# Substitutions in a minibinder against VapD

The target is virulence-associated protein VapD from Bacillaceae.

Target sequence: MKKQICWLMMISLFLTLFFYNKWYYPPLPKQLGAVSKREVLNRIQHSEESLVKIEENEDYEFYISHMNQGKAYDDLKEHMKKKGYAFHSQEGAGYFFYKDQQRFIVTSQMWTGKYVIFQIPKDKS

Starting minibinder: SEEEELVEIFWEMVRRLNAKIEKKLGPKNAKKAERLKKRLFQMAFQLYQILKKLKDFSFEEKKEFLEEAEEFLEKIFIGEAEKIA

The predicted pose of the binder on its target:
């Protein structure tokens, strides 16, 4: 019925994502597309901070950092620790954090080979 | 809460799939294994984000969807790992 149609739509979306994923790197978030690449680079190159906030939407904040041989991931963990979140584990591009009853997954994506972009969920408390 | 439990169920699904990739490829193919794990996570997380926003799905239905997604992701990524190995 209505739920089975939703399941079929989800399966179709999954198949579509599979064919798309076969030869693609994930596209930049739409917010980054609206903010020019030059502006993003200008912000990170002129900032004293290791993680620079570049965009946000209702659910996520987006940060950029220099790759710098893995220092970006240590800086992410320190950033989250300052918010009270403890790092639990990493799987692929996902980083699992917890704080009391809250559980957060931060995702990372390499950009241009020199930078990493973190998608950090907003605290909805 | 149900949301927190769903996050943990998703994370455990990813861990199980990554363990299978590692068993097939690592350490002989470590770079390829890491690439597959990243591709798997990106696809899995996109599906998970969509699933979270489906208000018509109950918690149990979302769990059932993740079980189906795990089977599908396994066929794709473990199958690719077998070709590499």
């Amino acid at each position: 019925m209505k739920k089975q149609i939703c399941w079929l739509m989800m399966i179709s979306l999954f198949l579509t994502l599979f064919f798309y994923n076969k030869w693609y790197y994930p596209p930049l978030p739409k917010q980054l597309g609206a903010v020019s690449k030059r502006e993003v680079l200008n912000r990170i190159q002129h900032s004293e901070e290791s993680l620079v906030k570049i965009e946000e939407n209702e659910d996520y904040e987006f940060y950029i950092s220099h790759m710098n041989q893995g220092k970006a991931y240590d800086d992410l963990k320190e950033h989250m620790k300052k918010k009270g979140y403890a790092f639990h584990s990493q799987e692929g591009a996902g980083y699992f954090f917890y704080k009391d009853q809250q559980r957060f997954i931060v995702t990372s994506q390499m950009w241009t080979g020199k930078y990493v972009i973190f998608q950090i969920p907003k605290d909805k408390s | 809460s149900e949301e927190e439990e769903l996050v943990e169920i998703f994370w455990e699904m990813v861990r199980r799939l990554n363990a299978k990739i590692e068993k097939k490829l690592g350490p002989k193919n470590a770079k390829k294994a890491e690439r597959l794990k990243k591709r798997l996570f990106q696809m899995a997380f996109q599906l998970y984000q969509i699933l979270k926003k489906l208000k018509d799905f109950s918690f149990e239905e979302k769990k059932e969807f993740l079980e189906e997604a795990e089977e599908f992701l396994e066929k794709i990524f473990i199958g690719e790992a077998e070709k590499i190995a």

All structures here are computed, and every statement about binding is a prediction from a modelled interface, not a measurement.

## Trial 1: E61->R and F77->K

We begin with E61->R and F77->K in the binder's third helix, and predicted affinity falls sharply. E61 forms a salt bridge with target K3, while F77 has no steady contact. Arginine may be repelled by that lysine, but the variant has no reliable pose, and either substitution could be responsible.

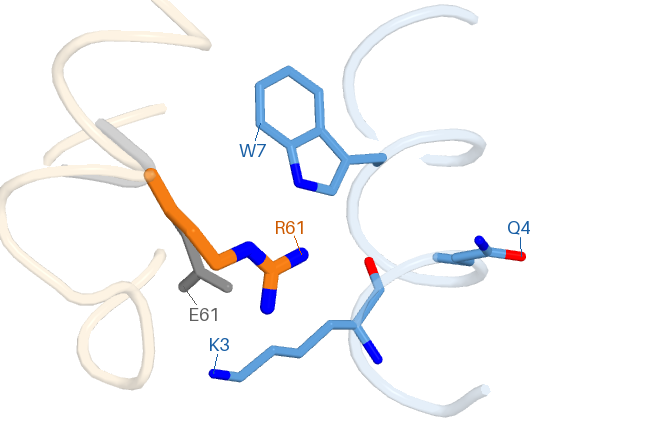
E61->R laid onto the earlier pose near target K3, Q4 and W7, with the old side chain gray, the new one orange and target residues blue. Only one of the repeated predictions is pictured each time, with dashes for its possible hydrogen bonds; some don't hold up in repeat predictions, and the text doesn't count them.

## Trial 2: V7->A and E64->R

With V7->A and E64->R, the design comes out far behind in the prediction. In the first helix, binder V7 nestles against target F96, R103 and I105, whereas E64 only grazes target W7. No convincing complex emerges, perhaps because alanine leaves the valine's space underfilled.

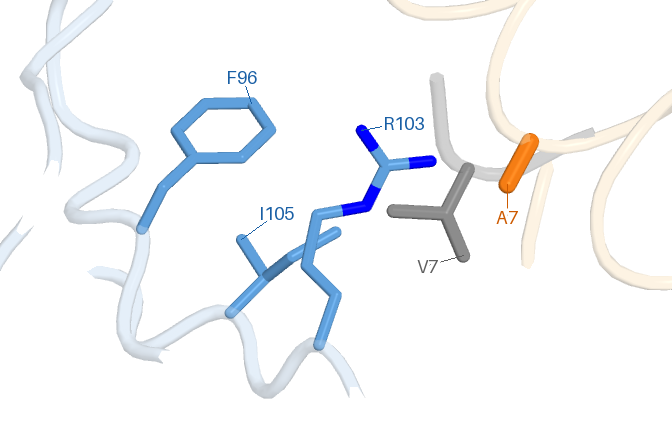
V7->A beside target F96, R103 and I105.

## Trial 3: F41->W and Q42->F

Predicted affinity rises with F41->W and Q42->F in the second helix. Binder F41 rests on target A93, G94 and T107. Tryptophan keeps A93 and G94, reaches I105 and hydrogen-bonds to T107, which a phenylalanine side chain cannot do. Q42 has no steady partner, but F42 covers target A93 and T107, while binder F45 loses touch with T107.

The larger rings plausibly bury this patch of small residues more fully. Both carry forward in the incumbent, our best design so far.

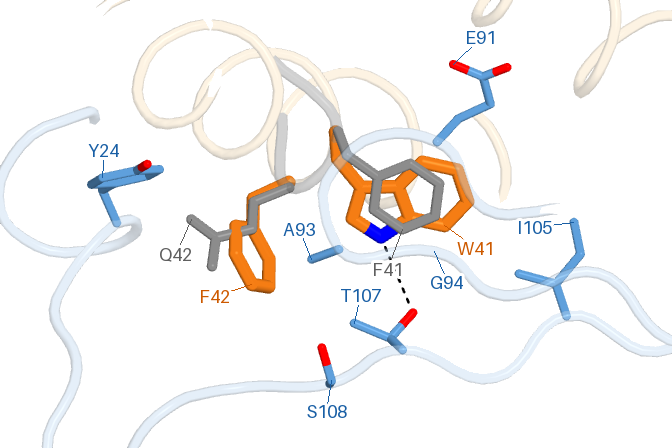
F41->W and Q42->F near target A93, G94, I105 and T107.

## Trial 4: F45->V and F57->M

F45->V with F57->M brings a steep fall in predicted affinity. Binder F45 leans on target I105, and F57, in a loop, on target C6. The shorter valine may not reach its partner, though without a dependable pose we cannot apportion the loss.

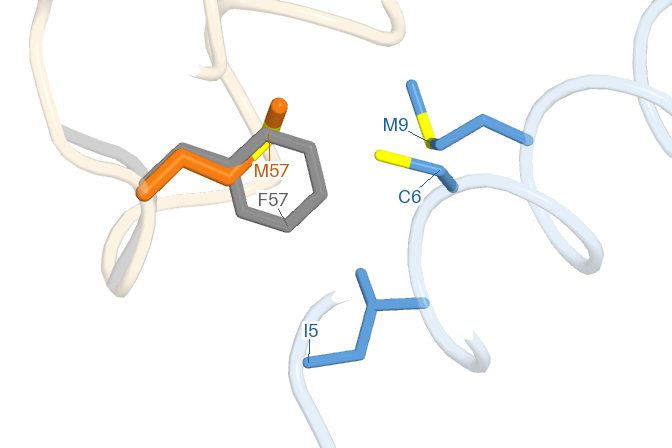
F57->M laid onto the earlier pose near target I5, C6 and M9.

## Trial 5: W11->L and L40->F

Next come W11->L and L40->F, which finish far behind in the prediction. Binder W11 hydrogen-bonds to target S89 and spreads over the strands around E91, G94, F96 and I105. Leucine retains only F96, and position 40 has no steady contact before or after.

The binder shifts, picking up contacts through its second helix while its E4 and V7 slip off target R103. The tryptophan appears to anchor the first helix.

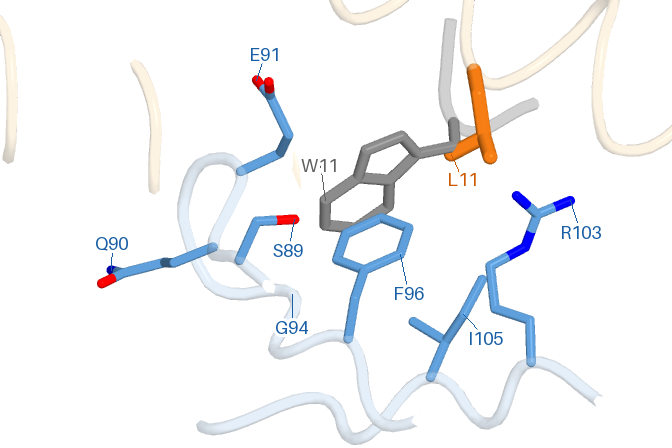
W11->L among target S89, E91, G94, F96 and I105.

## Trial 6: R35->K and R39->K

R35->K and R39->K leave predicted affinity about level, so the incumbent stays. Neither binder arginine holds the target steadily, and afterwards K39 merely brushes target W23. Keeping the charge at such peripheral positions seems to change little.

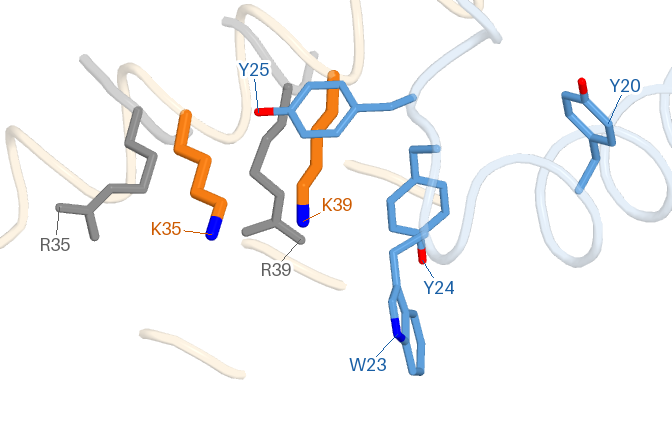
R35->K and R39->K near target Y20, W23, Y24 and Y25.

## Trial 7: V14->L and E61->H

Predicted affinity drops heavily with V14->L and E61->H. Binder V14 sits against target E91, and in this incumbent E61 only skims target K2. Leucine might crowd the strand, but there is no trustworthy pose to confirm it.

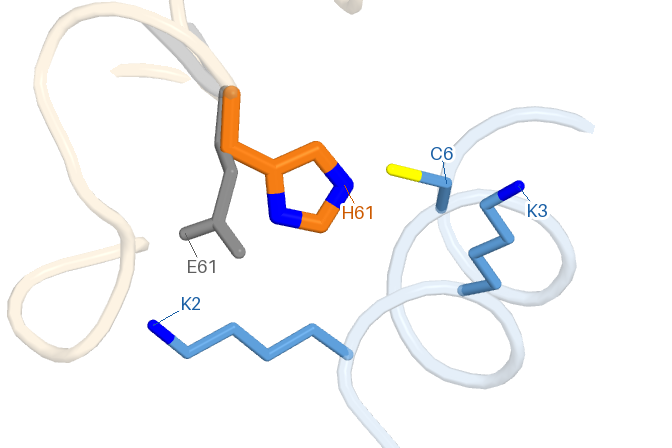
E61->H laid onto the earlier pose near target K2, K3 and C6.

## Trial 8: F10->I and M43->F

The pair F10->I and M43->F comes out far behind in the prediction. Binder F10 touches target I105 on a strand, and M43 touches target L17 on a helix. Both replacements are hydrophobic, yet the docking becomes uncertain. Shape may matter, since isoleucine is shorter than the ring it replaces and phenylalanine is stiffer than methionine.

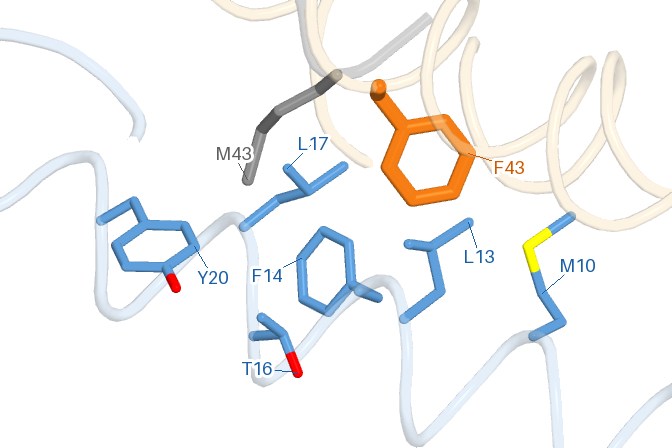
M43->F near target L13, F14, L17 and Y20.

## Trial 9: K38->R and R39->Q

With K38->R and R39->Q, the prediction is essentially a tie, and neither is kept. Binder K38 lies against target G92, while arginine makes only glancing contacts there and around Y73 and Q109. Q39 gains a contact with target W23, with no net benefit for the pair.

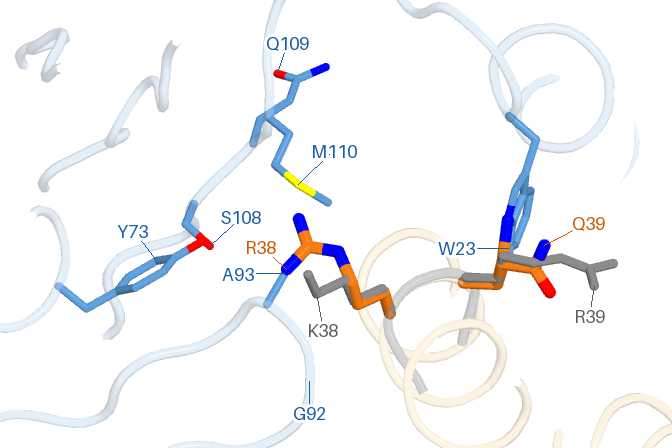
K38->R and R39->Q near target W23, Y73, G92 and Q109.

## Trial 10: W11->L and Q49->F

Combining W11->L with Q49->F sends predicted affinity far down, with no credible pose. Leucine cannot supply binder W11's hydrogen bond to target S89, nor phenylalanine Q49's to target Y60. The echo of trial 5 points toward W11, although neither trial changes it alone.

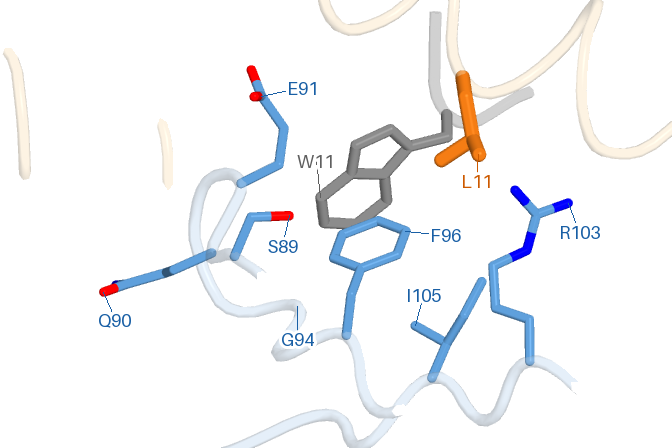
W11->L beside target S89, E91, F96 and I105.

## Trial 11: F10->V, K38->S, W41->L and Q49->F

F10->V, K38->S, W41->L and Q49->F together land far behind in the prediction. Smaller side chains replace binder F10 at target I105 and K38 at target G92, and the groups that hydrogen-bond to target T107 and Y60 are removed. The placement is unreliable, and any of these losses could contribute.

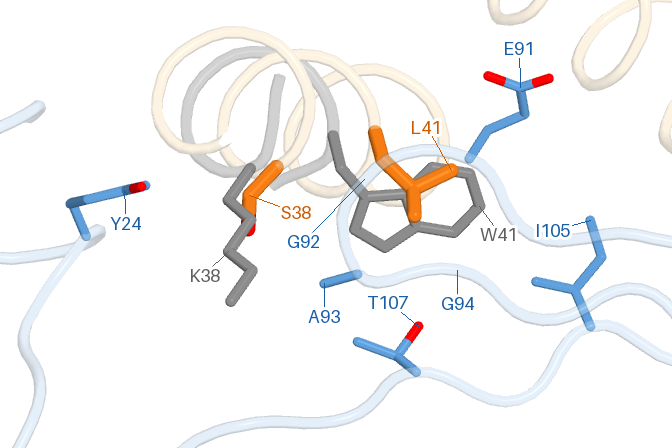
W41->L and K38->S laid onto the earlier pose near target G92, A93, G94 and T107.

## Trial 12: E4->H, Q46->M, F72->Y and I76->V

Predicted affinity falls a long way with E4->H, Q46->M, F72->Y and I76->V. Binder E4 lies along target Q101, Q102 and R103, and F72 meets target F14; Q46 and I76 lack steady partners. Tyrosine's hydroxyl may suit that greasy helix poorly, but no firm pose supports the guess.

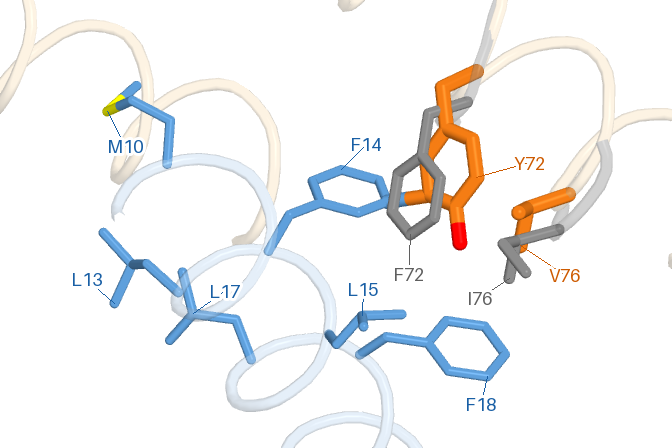
F72->Y and I76->V near target F14, L15, L17 and F18.

## Trial 13: V7->L and E61->K

V7->L with E61->K comes out behind in the prediction. Binder L7 keeps target F96 and I105 but loses R103, as does binder E4. K61 gives up the glutamate's faint contact with target K2. Leucine may fit less neatly than valine, or the positive charge may be unwelcome near the target's lysines.

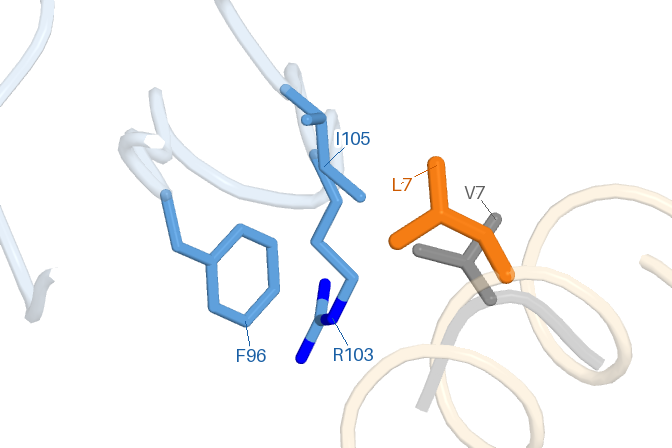
V7->L beside target F96, R103 and I105.

## Trial 14: F45->V and F72->I

For F45->V and F72->I, predicted affinity plunges and the binder finds no assured position. The substitutions remove the rings facing target I105 and F14, respectively. Both replacements are smaller and beta-branched, so they may weaken the packing and the binder's own helices.

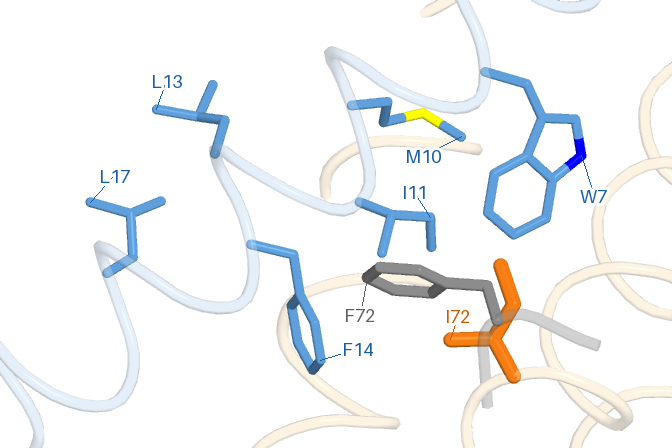
F72->I near target M10, L13, F14 and L17.

## Trial 15: L51->M and E61->Q

Predicted affinity holds roughly steady with L51->M and E61->Q, and the incumbent stands. Binder position 51 has no steady contact either way, and Q61 loses only the light touch on target K2. A negative charge at 61 therefore seems dispensable here.

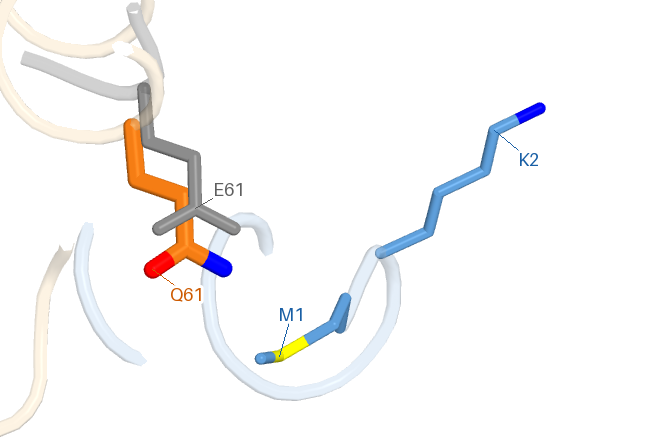
E61->Q near target M1 and K2.

## Trial 16: K38->E, Q46->R, E68->R and I76->M

With K38->E, Q46->R, E68->R and I76->M, the design comes out ahead in the prediction and becomes the incumbent. Binder position 38 trades its contact with target G92 for a hydrogen bond to Y25. R46 and M76 reach target L17 and F18, where their predecessors had no steady hold. E68 only grazes target M10, but R68 lies against both M10 and W7.

Elsewhere, binder R39, M43 and F72 gain target K22, F14 and L15, respectively, while F57 leaves target C6. Long, flexible side chains probably cover the target's hydrophobic helix better, though no substitution can be credited alone.

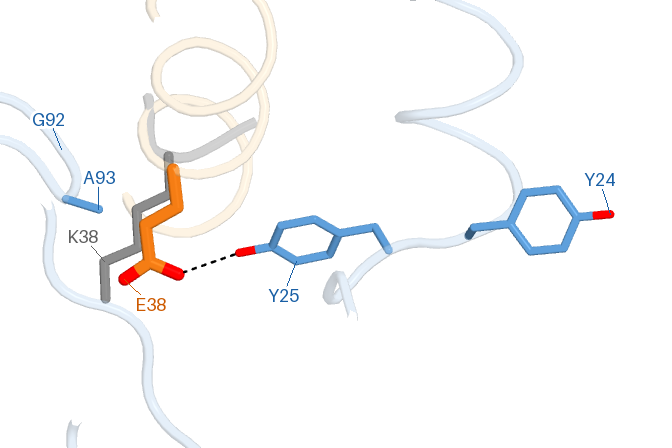
K38->E near target Y24, Y25, G92 and A93.

## What the target asks of a binder

The best design overall carries F41->W and Q42->F from trial 3, plus K38->E, Q46->R, E68->R and I76->M from trial 16. It comes out far ahead of the start in the prediction, with a confidently modelled interface.

Final sequence: SEEEELVEIFWEMVRRLNAKIEKKLGPKNAKKAERLKERLWFMAFRLYQILKKLKDFSFEEKKEFLERAEEFLEKMFIGEAEKIA

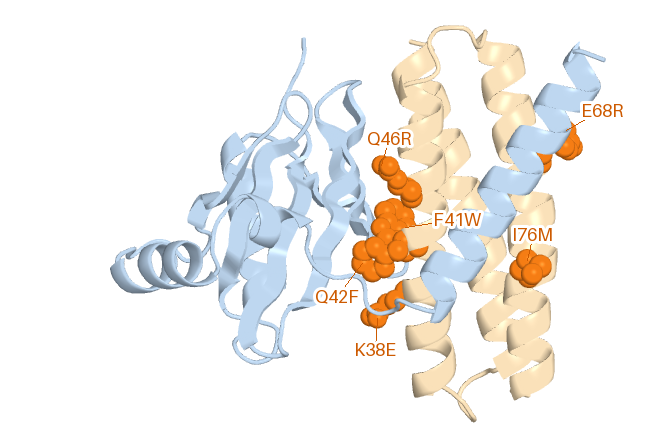
The final complex, with the target pale blue, the binder pale orange and side chains that differ from the start as orange spheres.

The predictions favor a binder that holds both the target's strands and its hydrophobic helix. On the strands and adjoining loops, they favor tryptophans at binder 11 and 41, which combine broad packing with hydrogen bonds to target S89 and T107. Around these sit phenylalanines at 10, 42 and 45 and compact valines at 7 and 14.

Along the target helix, they favor hydrophobic binder residues such as M43, L47, F65, F72 and M76, joined by the long arginines at 46 and 68. Polar pairs complete the interface: binder E8 with target R103, N18 with E91, E38 with Y25, Q49 with Y60, K53 with D59 and E80 with K22.

Binder positions 35, 39 and 51 appear tolerant of the replacements tried. The predictions disfavor designs that shrink the interface aromatics, resize the valines, put phenylalanine at 43 or 49, or place a positive charge at 61. Because substitutions always come in groups, each of these preferences remains an inference.